# Side-chain requirements of a minibinder directed at superoxide dismutase

The target was superoxide dismutase, a metalloenzyme that converts superoxide into oxygen and hydrogen peroxide. The site comprised several helices and adjoining loops, which presented aromatic side chains among histidines, asparagines and glutamates.

Target sequence: MSFELPALPYEKNALEPHISAETLEYHYGKHHNTYVVNLNNLVKGSEFEGKSLVEIVKTSTGGVFNNAAQVWNHTFYWHCLSPQGGGEPTGAVAEAINKSFGSFAAFKEQFTDAAVKNFGAGWTWLVKKADGSLAIVSTSNAATPLTGADVPLLTVDVWEHAYYIDYRNARPKYLENFWALVNWAFVAENLA

The starting design was a helical minibinder of 81 residues that met the site mainly through its second helix.

Starting sequence: SRARDRAWLDQEKRDLEDRIDNATASSDRNSVFFMSQLLIILAEDKGVLTPDDRRFLLGLMGRAAAKAPDLQPLYEMFAAQ

Computed backbone of the complex, before any changes:
Amino acid sequence: MSFELPALPYEKNALEPHISAETLEYHYGKHHNTYVVNLNNLVKGSEFEGKSLVEIVKTSTGGVFNNAAQVWNHTFYWHCLSPQGGGEPTGAVAEAINKSFGSFAAFKEQFTDAAVKNFGAGWTWLVKKADGSLAIVSTSNAATPLTGADVPLLTVDVWEHAYYIDYRNARPKYLENFWALVNWAFVAENLA
Amino acid sequence: SRARDRAWLDQEKRDLEDRIDNATASSDRNSVFFMSQLLIILAEDKGVLTPDDRRFLLGLMGRAAAKAPDLQPLYEMFAAQ
């Protein structure tokens, strides 16, 4: 069995005006799909044939890792966004954020700052640590908290392909718009 | 307009060349690689991509891939098109 590009959780235009249908056409339709195609080519006939995506991410290196992790990261990212997203977290998520960061406003500022300052291509994450506290982690390129003990709760893609069509080089403007899309229900699922 | 699109592409080419000239991290090389690829696609869609522009941007992709084994197969596939 080969890996497949997962269906988007929404229509390609559903994230407008914050992320355009054109961006999704390239980001999902070309970039994410290319990682899937590359992964399938690389695992064919290898020791990874027949292994799950998560197992490959946790045990591989090099090109296999880079493509597998990007497939996983992008699939996770699409669920971090919702056309009905935005606002502020409630319930257990809000409580955990308040406990770890003091307030949602403080968390939002720190997460935005980390994402804007994440040099080059990469991802910025909200994670749950082994001790139950929340933390912000930035990773470079394909790197992902999935390979460690941290539980990913939310991510933002800061590779230029995520925002260039809509925002050119203005990553801060992309981040401003990201908050209107955050799928807090998905974050709550990940926290549970 | 074509004049604005030309100016846009010229500026982006200069910016990417500067980035690859000064790149010290793999994340910069990945950014230059995928941005150069995206610019080829966008400039072609806008009707402003010349053969010289394509060679220049493929050149930036090749420079990035030379120091990134994971990018090398992607470069070869794209450059063959």

All structures and binding effects were predicted by computation, and none was measured experimentally. Each variant was built on and compared with the baseline, meaning the best design up to that point.

## 1. Arg19Tyr, Leu38Asp and Leu39Val

In the starting binder, Arg19 on helix 1 formed a salt bridge with target Glu160, while Leu38 and Leu39 on helix 2 lay against target Tyr164. The predictions suggested that the three mutations made the binder less potent. No reliable pose emerged, so contacts could not explain the result, although burying aspartate beside an aromatic ring may have been costly. The starting design remained the baseline.

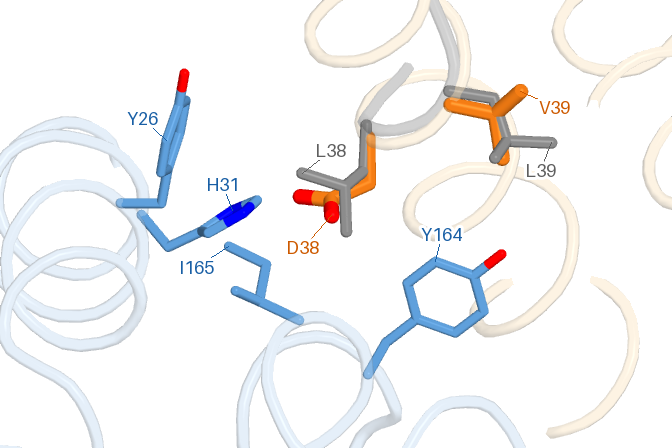
Leu38Asp and Leu39Val superposed on the earlier pose near target Tyr26, His31, Tyr164 and Ile165, with old side chains gray, new ones orange and target residues blue. Each close-up shows one of several predicted models, with close polar atoms joined by dashes; only those that persist from model to model count as bonds in the text.

## 2. Ile41Trp

Binder Ile41, on helix 2, touched target Tyr26. Our calculations indicated that tryptophan here strongly favored complex formation. The indole kept that contact and extended to target Lys30 and His31, probably covering surface beyond the reach of isoleucine. Elsewhere, the binder gained contacts with target Tyr26, Tyr35 and Asn38, while its Ser27 lost some with target Gly120 and Ala121. Trp41 was carried forward.

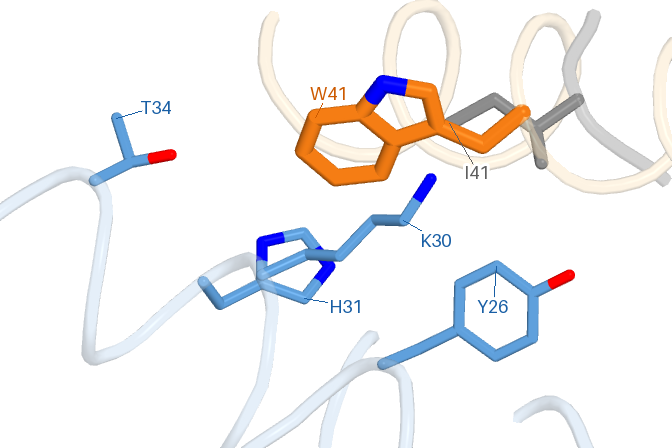
Ile41Trp beside target Tyr26, Lys30, His31 and Thr34.

## 3. Trp41Tyr

Binder Trp41, which spanned target Tyr26, Lys30 and His31, was exchanged for tyrosine. Judged against the baseline, the mutation diminished predicted binding. Tyrosine retained the first two partners but no longer reached His31, suggesting that the breadth of the ring system mattered beyond aromatic character alone. Tryptophan was retained.

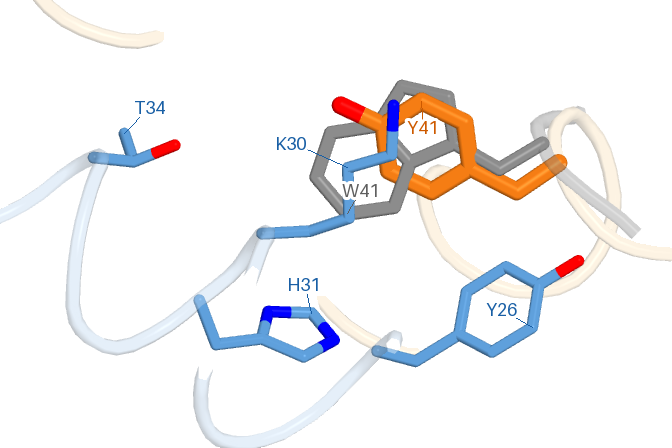
Trp41Tyr beside target Tyr26, Lys30, His31 and Thr34.

## 4. Ser26Tyr, Ser27Thr and Leu74Lys

At the start of helix 2, binder Ser26 hydrogen-bonded to target Asn141, and Ser27 to the backbone of target Ala121. Leu74, on helix 4, rested against target Asn38. Replacing all three was likely a large setback. Tyr26 of the binder found no stable partner, Thr27 only grazed target Gly120, and Lys74 hydrogen-bonded to target Asn67. Small serines may have fitted the target loops better, but no mutation was tested alone, and none was kept.

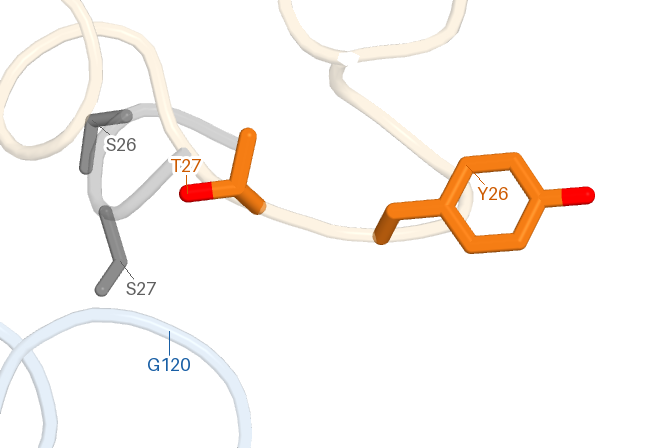
Ser27Thr and Ser26Tyr near target Gly120, with the old binder superposed on the new pose.

## 5. Ser31Ile and Asp70Gln

Binder Ser31 lightly touched target Gly120 and Ala121, and Asp70 on helix 4 hydrogen-bonded to target Asn66. Relative to the baseline, the modelled mutations seemed to disfavor complex formation strongly. Ile31 pressed against target Gly120, Gln70 merely brushed target Gly62, Gly63 and Asn66, and binder Leu39 lost contact with target Tyr164. Crowding at the loop or a poorer fit of glutamine could have been responsible. The baseline was unchanged.

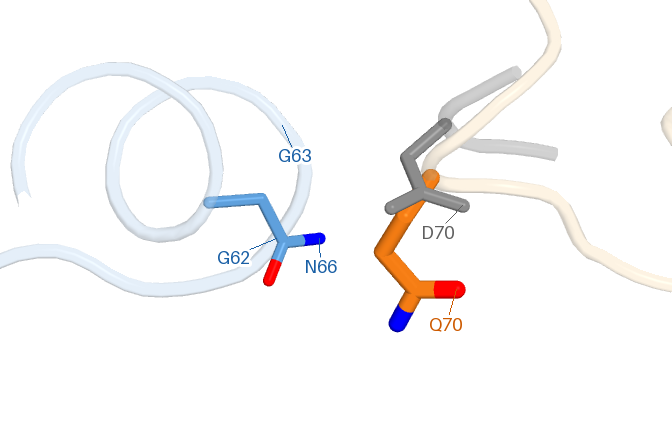
Asp70Gln near target Gly62, Gly63 and Asn66.

## 6. Phe34Tyr and Asp45Leu

On binder helix 2, Phe34 lay against target Tyr35 and Trp159, and Asp45 hydrogen-bonded to target Tyr26. The double mutation was predicted to render the binder much less potent. Tyr34 kept both aromatic neighbours, whereas Leu45 lost the hydrogen bond and only skimmed target Glu22 and Tyr26. The penalty may have arisen from that loss or from limited room for the added hydroxyl. Both mutations were discarded.

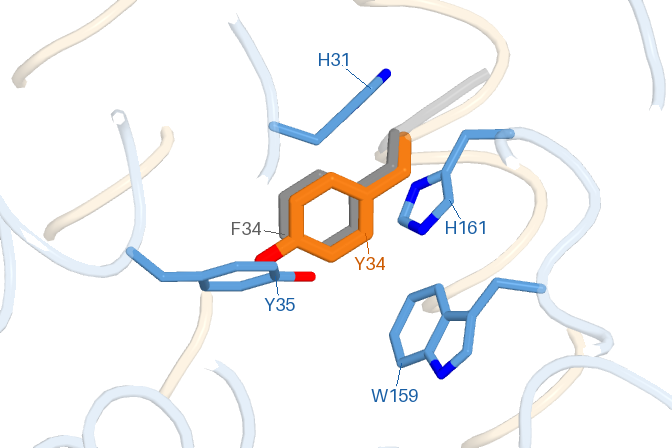
Phe34Tyr among target His31, Tyr35, Trp159 and His161.

## 7. Met35Ser and Asp70Gln

Binder Met35, midway along helix 2, contacted target Glu160 and Tyr164, while Asp70 hydrogen-bonded to target Asn66. Their replacement greatly diminished computed binding. The variant could not be placed with confidence, leaving its contacts unknown. Serine would offer less nonpolar surface than methionine, but Asp70Gln, shared with variant 5, was also a plausible cause. Neither was adopted.

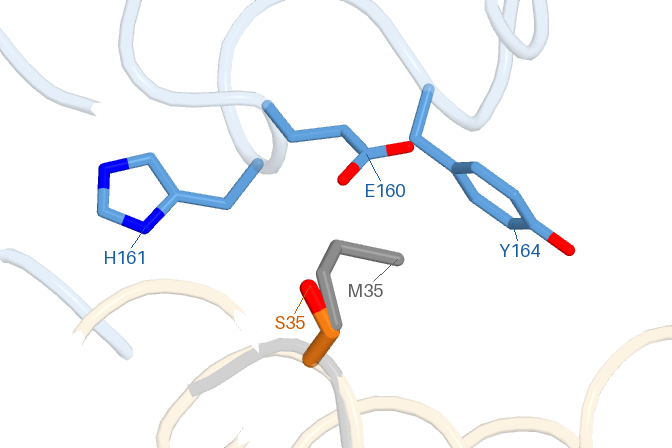
Met35Ser superposed on the earlier pose near target Glu160, His161 and Tyr164.

## 8. Leu39Ile and Leu74Asn

Binder Leu39 sat against target Tyr164, and Leu74 against target Asn38. This pair of mutations was likely a large improvement. Ile39 preserved the tyrosine contact, and Asn74 hydrogen-bonded to target Asn67. Binder Met35 also reached target His161 and Asp70 met target Gly62, although hydrogen bonds to target Asn66 and Asn141 were lost. An amide may have suited the asparagine-rich surface better than leucine, but the two contributions were not separated. Both entered the baseline.

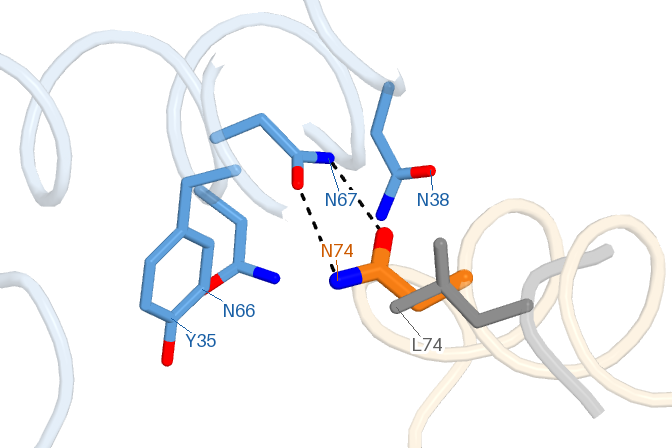
Leu74Asn near target Tyr35, Asn38, Asn66 and Asn67.

## 9. Arg19Thr and Pro73Met

Binder Arg19 paired with target Glu160, and Pro73 on helix 4 touched the target's Leu42. In the models, the two mutations appeared to disfavor complex formation markedly. Thr19 had no persistent partner, while Met73 kept the leucine contact. The lost salt bridge may have contributed, but removing a rigid proline could also have altered the geometry of helix 4. The baseline stood.

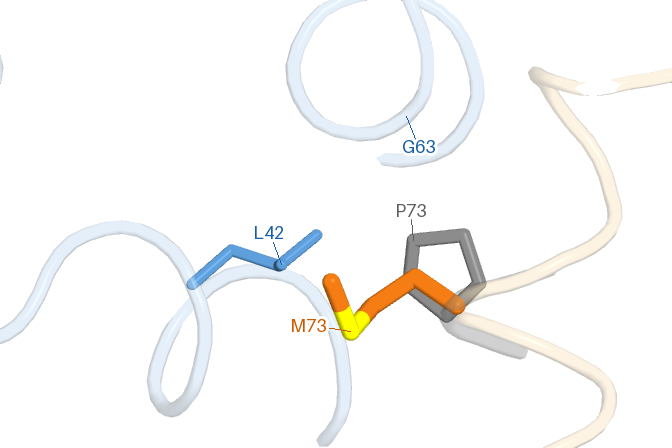
Pro73Met near target Leu42 and Gly63.

## 10. Phe34Leu, Leu38His and Asn74Thr

Binder Phe34 contacted target His31, Tyr35 and Trp159; Leu38 contacted target Tyr26, His161 and Tyr164; and Asn74 hydrogen-bonded to target Asn67. The triple mutant was predicted to be about as potent as the baseline. Leu34 exchanged target Tyr35 for His161, His38 added contact with target Ile165 and a hydrogen bond to target His31, and Thr74 preserved the bond to Asn67. Gains and losses may have cancelled, and the variant was not adopted.

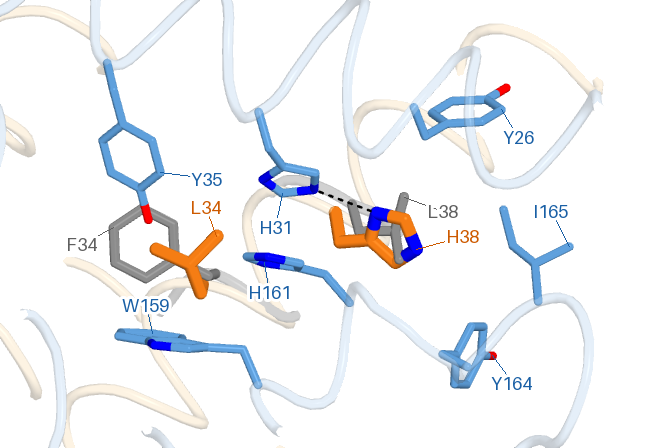
Leu38His and Phe34Leu among target Tyr26, His31, Tyr35, Trp159, His161, Tyr164 and Ile165.

## 11. Asp28Glu, Phe34Ser and Glu44Lys

Along binder helix 2, Asp28 touched target Phe119, Phe34 lay among target His31, Tyr35 and Trp159, and Glu44 had no consistent partner. Together, the mutations conferred improved predicted binding. Ser34 stayed against Trp159 and hydrogen-bonded to target His161, Glu28 remained on Phe119, and Lys44 made no lasting contact. Binder Ala25 and Ser27 gained contacts with target Phe119 and Ala121, respectively. A small polar residue at position 34 may have let the helix settle closer, though its effect was not isolated. All three were carried forward.

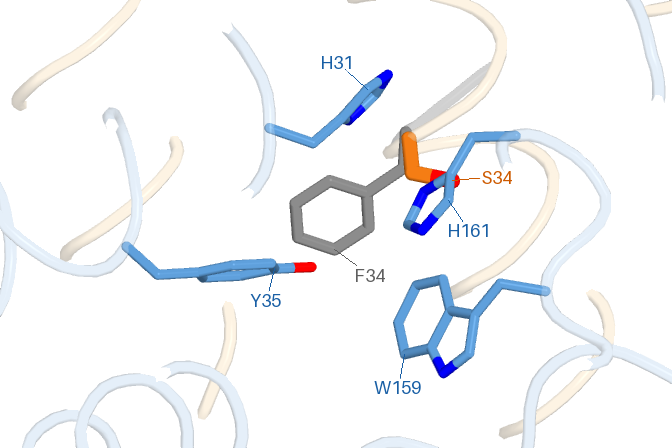
Phe34Ser among target His31, Tyr35, Trp159 and His161.

## 12. Glu12Leu, Ala25Ser and Leu42Ile

In the binder, Glu12 on helix 1 hydrogen-bonded to target Tyr164, loop residue Ala25 touched target Phe119, and Leu42 met target Tyr26, Tyr164 and Ile165. The combination likely made no difference. Contacts with Tyr164 and Phe119 thinned, while binder Asp70 gained a backbone hydrogen bond to target Asn66. The weakened contacts were perhaps dispensable or compensated. The baseline was retained.

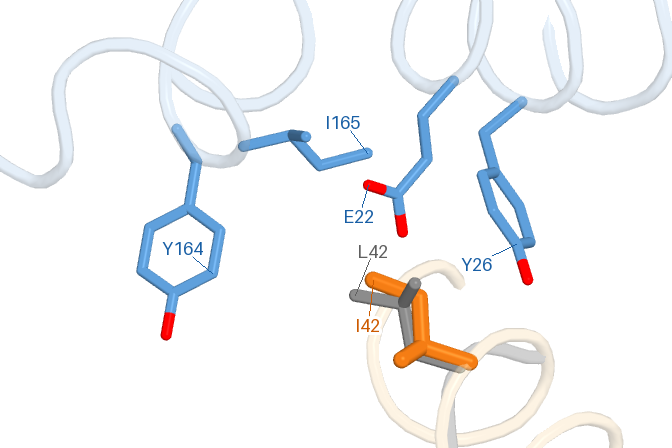
Leu42Ile near target Glu22, Tyr26, Tyr164 and Ile165.

## 13. Arg19Leu and Ala25Gly

Binder Arg19 formed its salt bridge with target Glu160, and Ala25 rested on target Phe119. Mutating both seemed to leave predicted complex formation unaffected. Neither new residue engaged the target consistently, and binder Ser31 lost its hydrogen bond to Glu160. The salt bridge thus appeared inessential here, possibly because desolvating the charges offset their attraction. Neither mutation was kept.

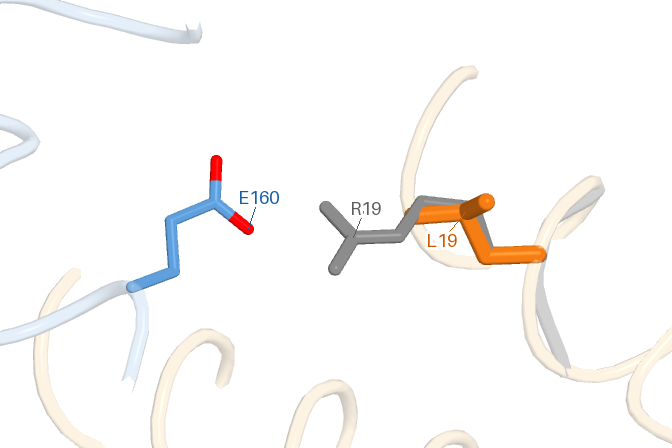
Arg19Leu opposite target Glu160.

## 14. Asn30Glu

Binder Asn30, on helix 2, hydrogen-bonded to target Asn141 and lay against both it and target Trp159. With glutamate, the binder was expected to be about equally potent. Glu30 kept both neighbours without the hydrogen bond, suggesting that occupying the space mattered more than that bond. Asparagine remained in the baseline.

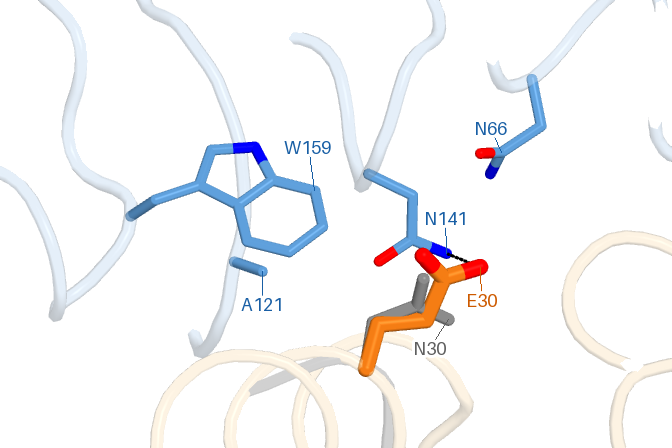
Asn30Glu near target Asn66, Ala121, Asn141 and Trp159.

## 15. Asn74Asp and Met77Leu

On binder helix 4, Asn74 hydrogen-bonded to target Asn67, and Met77 lay across the target's Asn38, Asn41 and Leu42. Judged against the baseline, the mutations conferred no appreciable change in computed binding. Asp74 bonded to both target Asn66 and Asn67, while the shorter Leu77 no longer reached the target leucine. The polar gain may have balanced the nonpolar loss, and the variant was set aside.

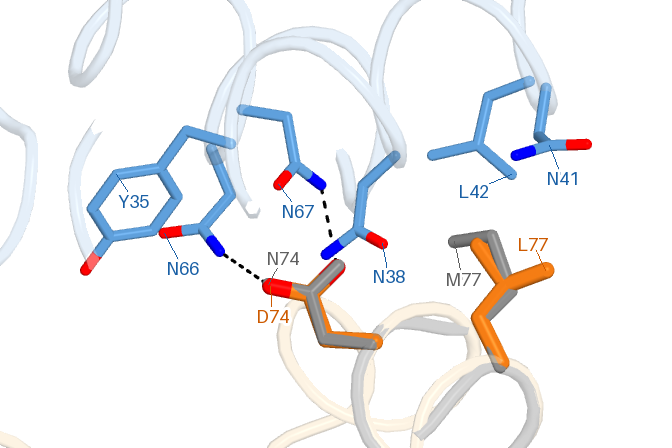
Asn74Asp and Met77Leu near target Tyr35, Asn38, Asn41, Leu42, Asn66 and Asn67.

## 16. Arg19Glu, Glu28Ile and Leu42Met

Binder Arg19 paired with target Glu160, Glu28 touched target Phe119, and Leu42 contacted target Tyr26, Tyr164 and Ile165. The three mutations were likely neutral overall. Ile28 and Met42 kept the existing partners, whereas Glu19 brought a negative charge close to Glu160, which lost its hydrogen bond with binder Ser31. The contacts did not explain why this repulsion was tolerated. The baseline was unchanged.

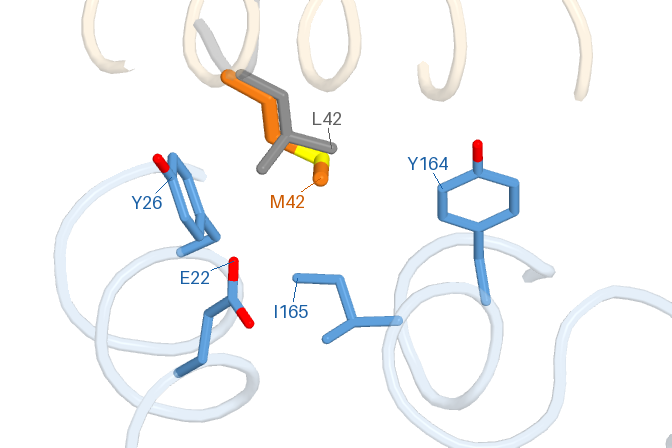
Leu42Met near target Glu22, Tyr26, Tyr164 and Ile165.

## 17. Ser34Asp and Leu42Ile

Binder Ser34 touched target Trp159 and hydrogen-bonded to target His161, while binder Leu42 met target Tyr26, Tyr164 and Ile165. Our calculations indicated that the pair was roughly neutral toward complex formation. Asp34 added a hydrogen bond to target His31, but binder positions 38 and 42 both lost contact with Tyr164, which may have offset it. Neither mutation was carried forward.

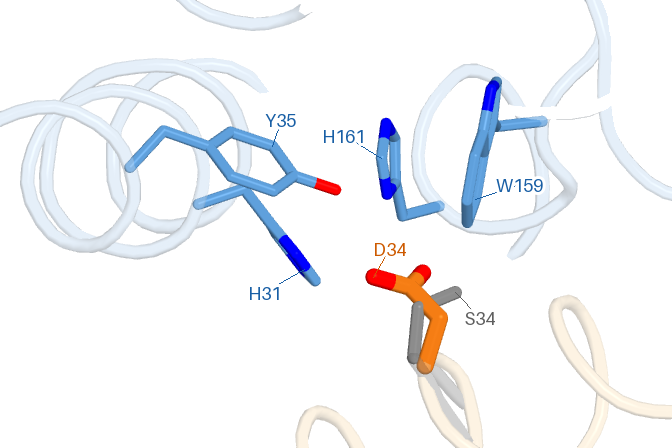
Ser34Asp among target His31, Tyr35, Trp159 and His161.

## The preferred design and the requirements of the site

Variant 11 ranked best overall, with predicted binding far better than that of the starting design. It carried Asp28Glu, Phe34Ser, Leu39Ile, Ile41Trp, Glu44Lys and Leu74Asn.

Final sequence: SRARDRAWLDQEKRDLEDRIDNATASSERNSVFSMSQLIIWLAKDKGVLTPDDRRFLLGLMGRAAAKAPDLQPNYEMFAAQ

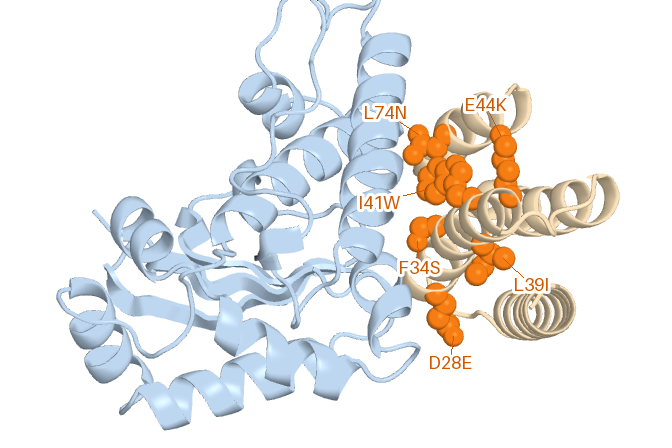
The final complex, with the target pale blue, the binder pale orange and side chains differing from the start shown as orange spheres.

The predictions favored an interface carried by binder helix 2. The clearest preference was for tryptophan at position 41, broad enough to span target Tyr26, Lys30 and His31. Nonpolar side chains at binder positions 35, 38, 39 and 42 covered the surface around target Tyr164, and Asp45 hydrogen-bonded to target Tyr26. Small serines at 26, 27 and 31 suited the neighbouring target loops. Short polar residues at 34 and 74, facing target His161 and Asn67, belonged to the favored combinations, although neither was tested alone. Binder positions 12, 19, 25, 28, 30, 42 and 77 each accepted substitution in at least one variant.

The predictions disfavored isoleucine or tyrosine in place of binder Trp41. With less certainty, because the mutations came in groups, they also argued against enlarging those three serines, placing tyrosine at 34 or aspartate at 38, shortening Met35, or replacing Asp45, Asp70 or Pro73.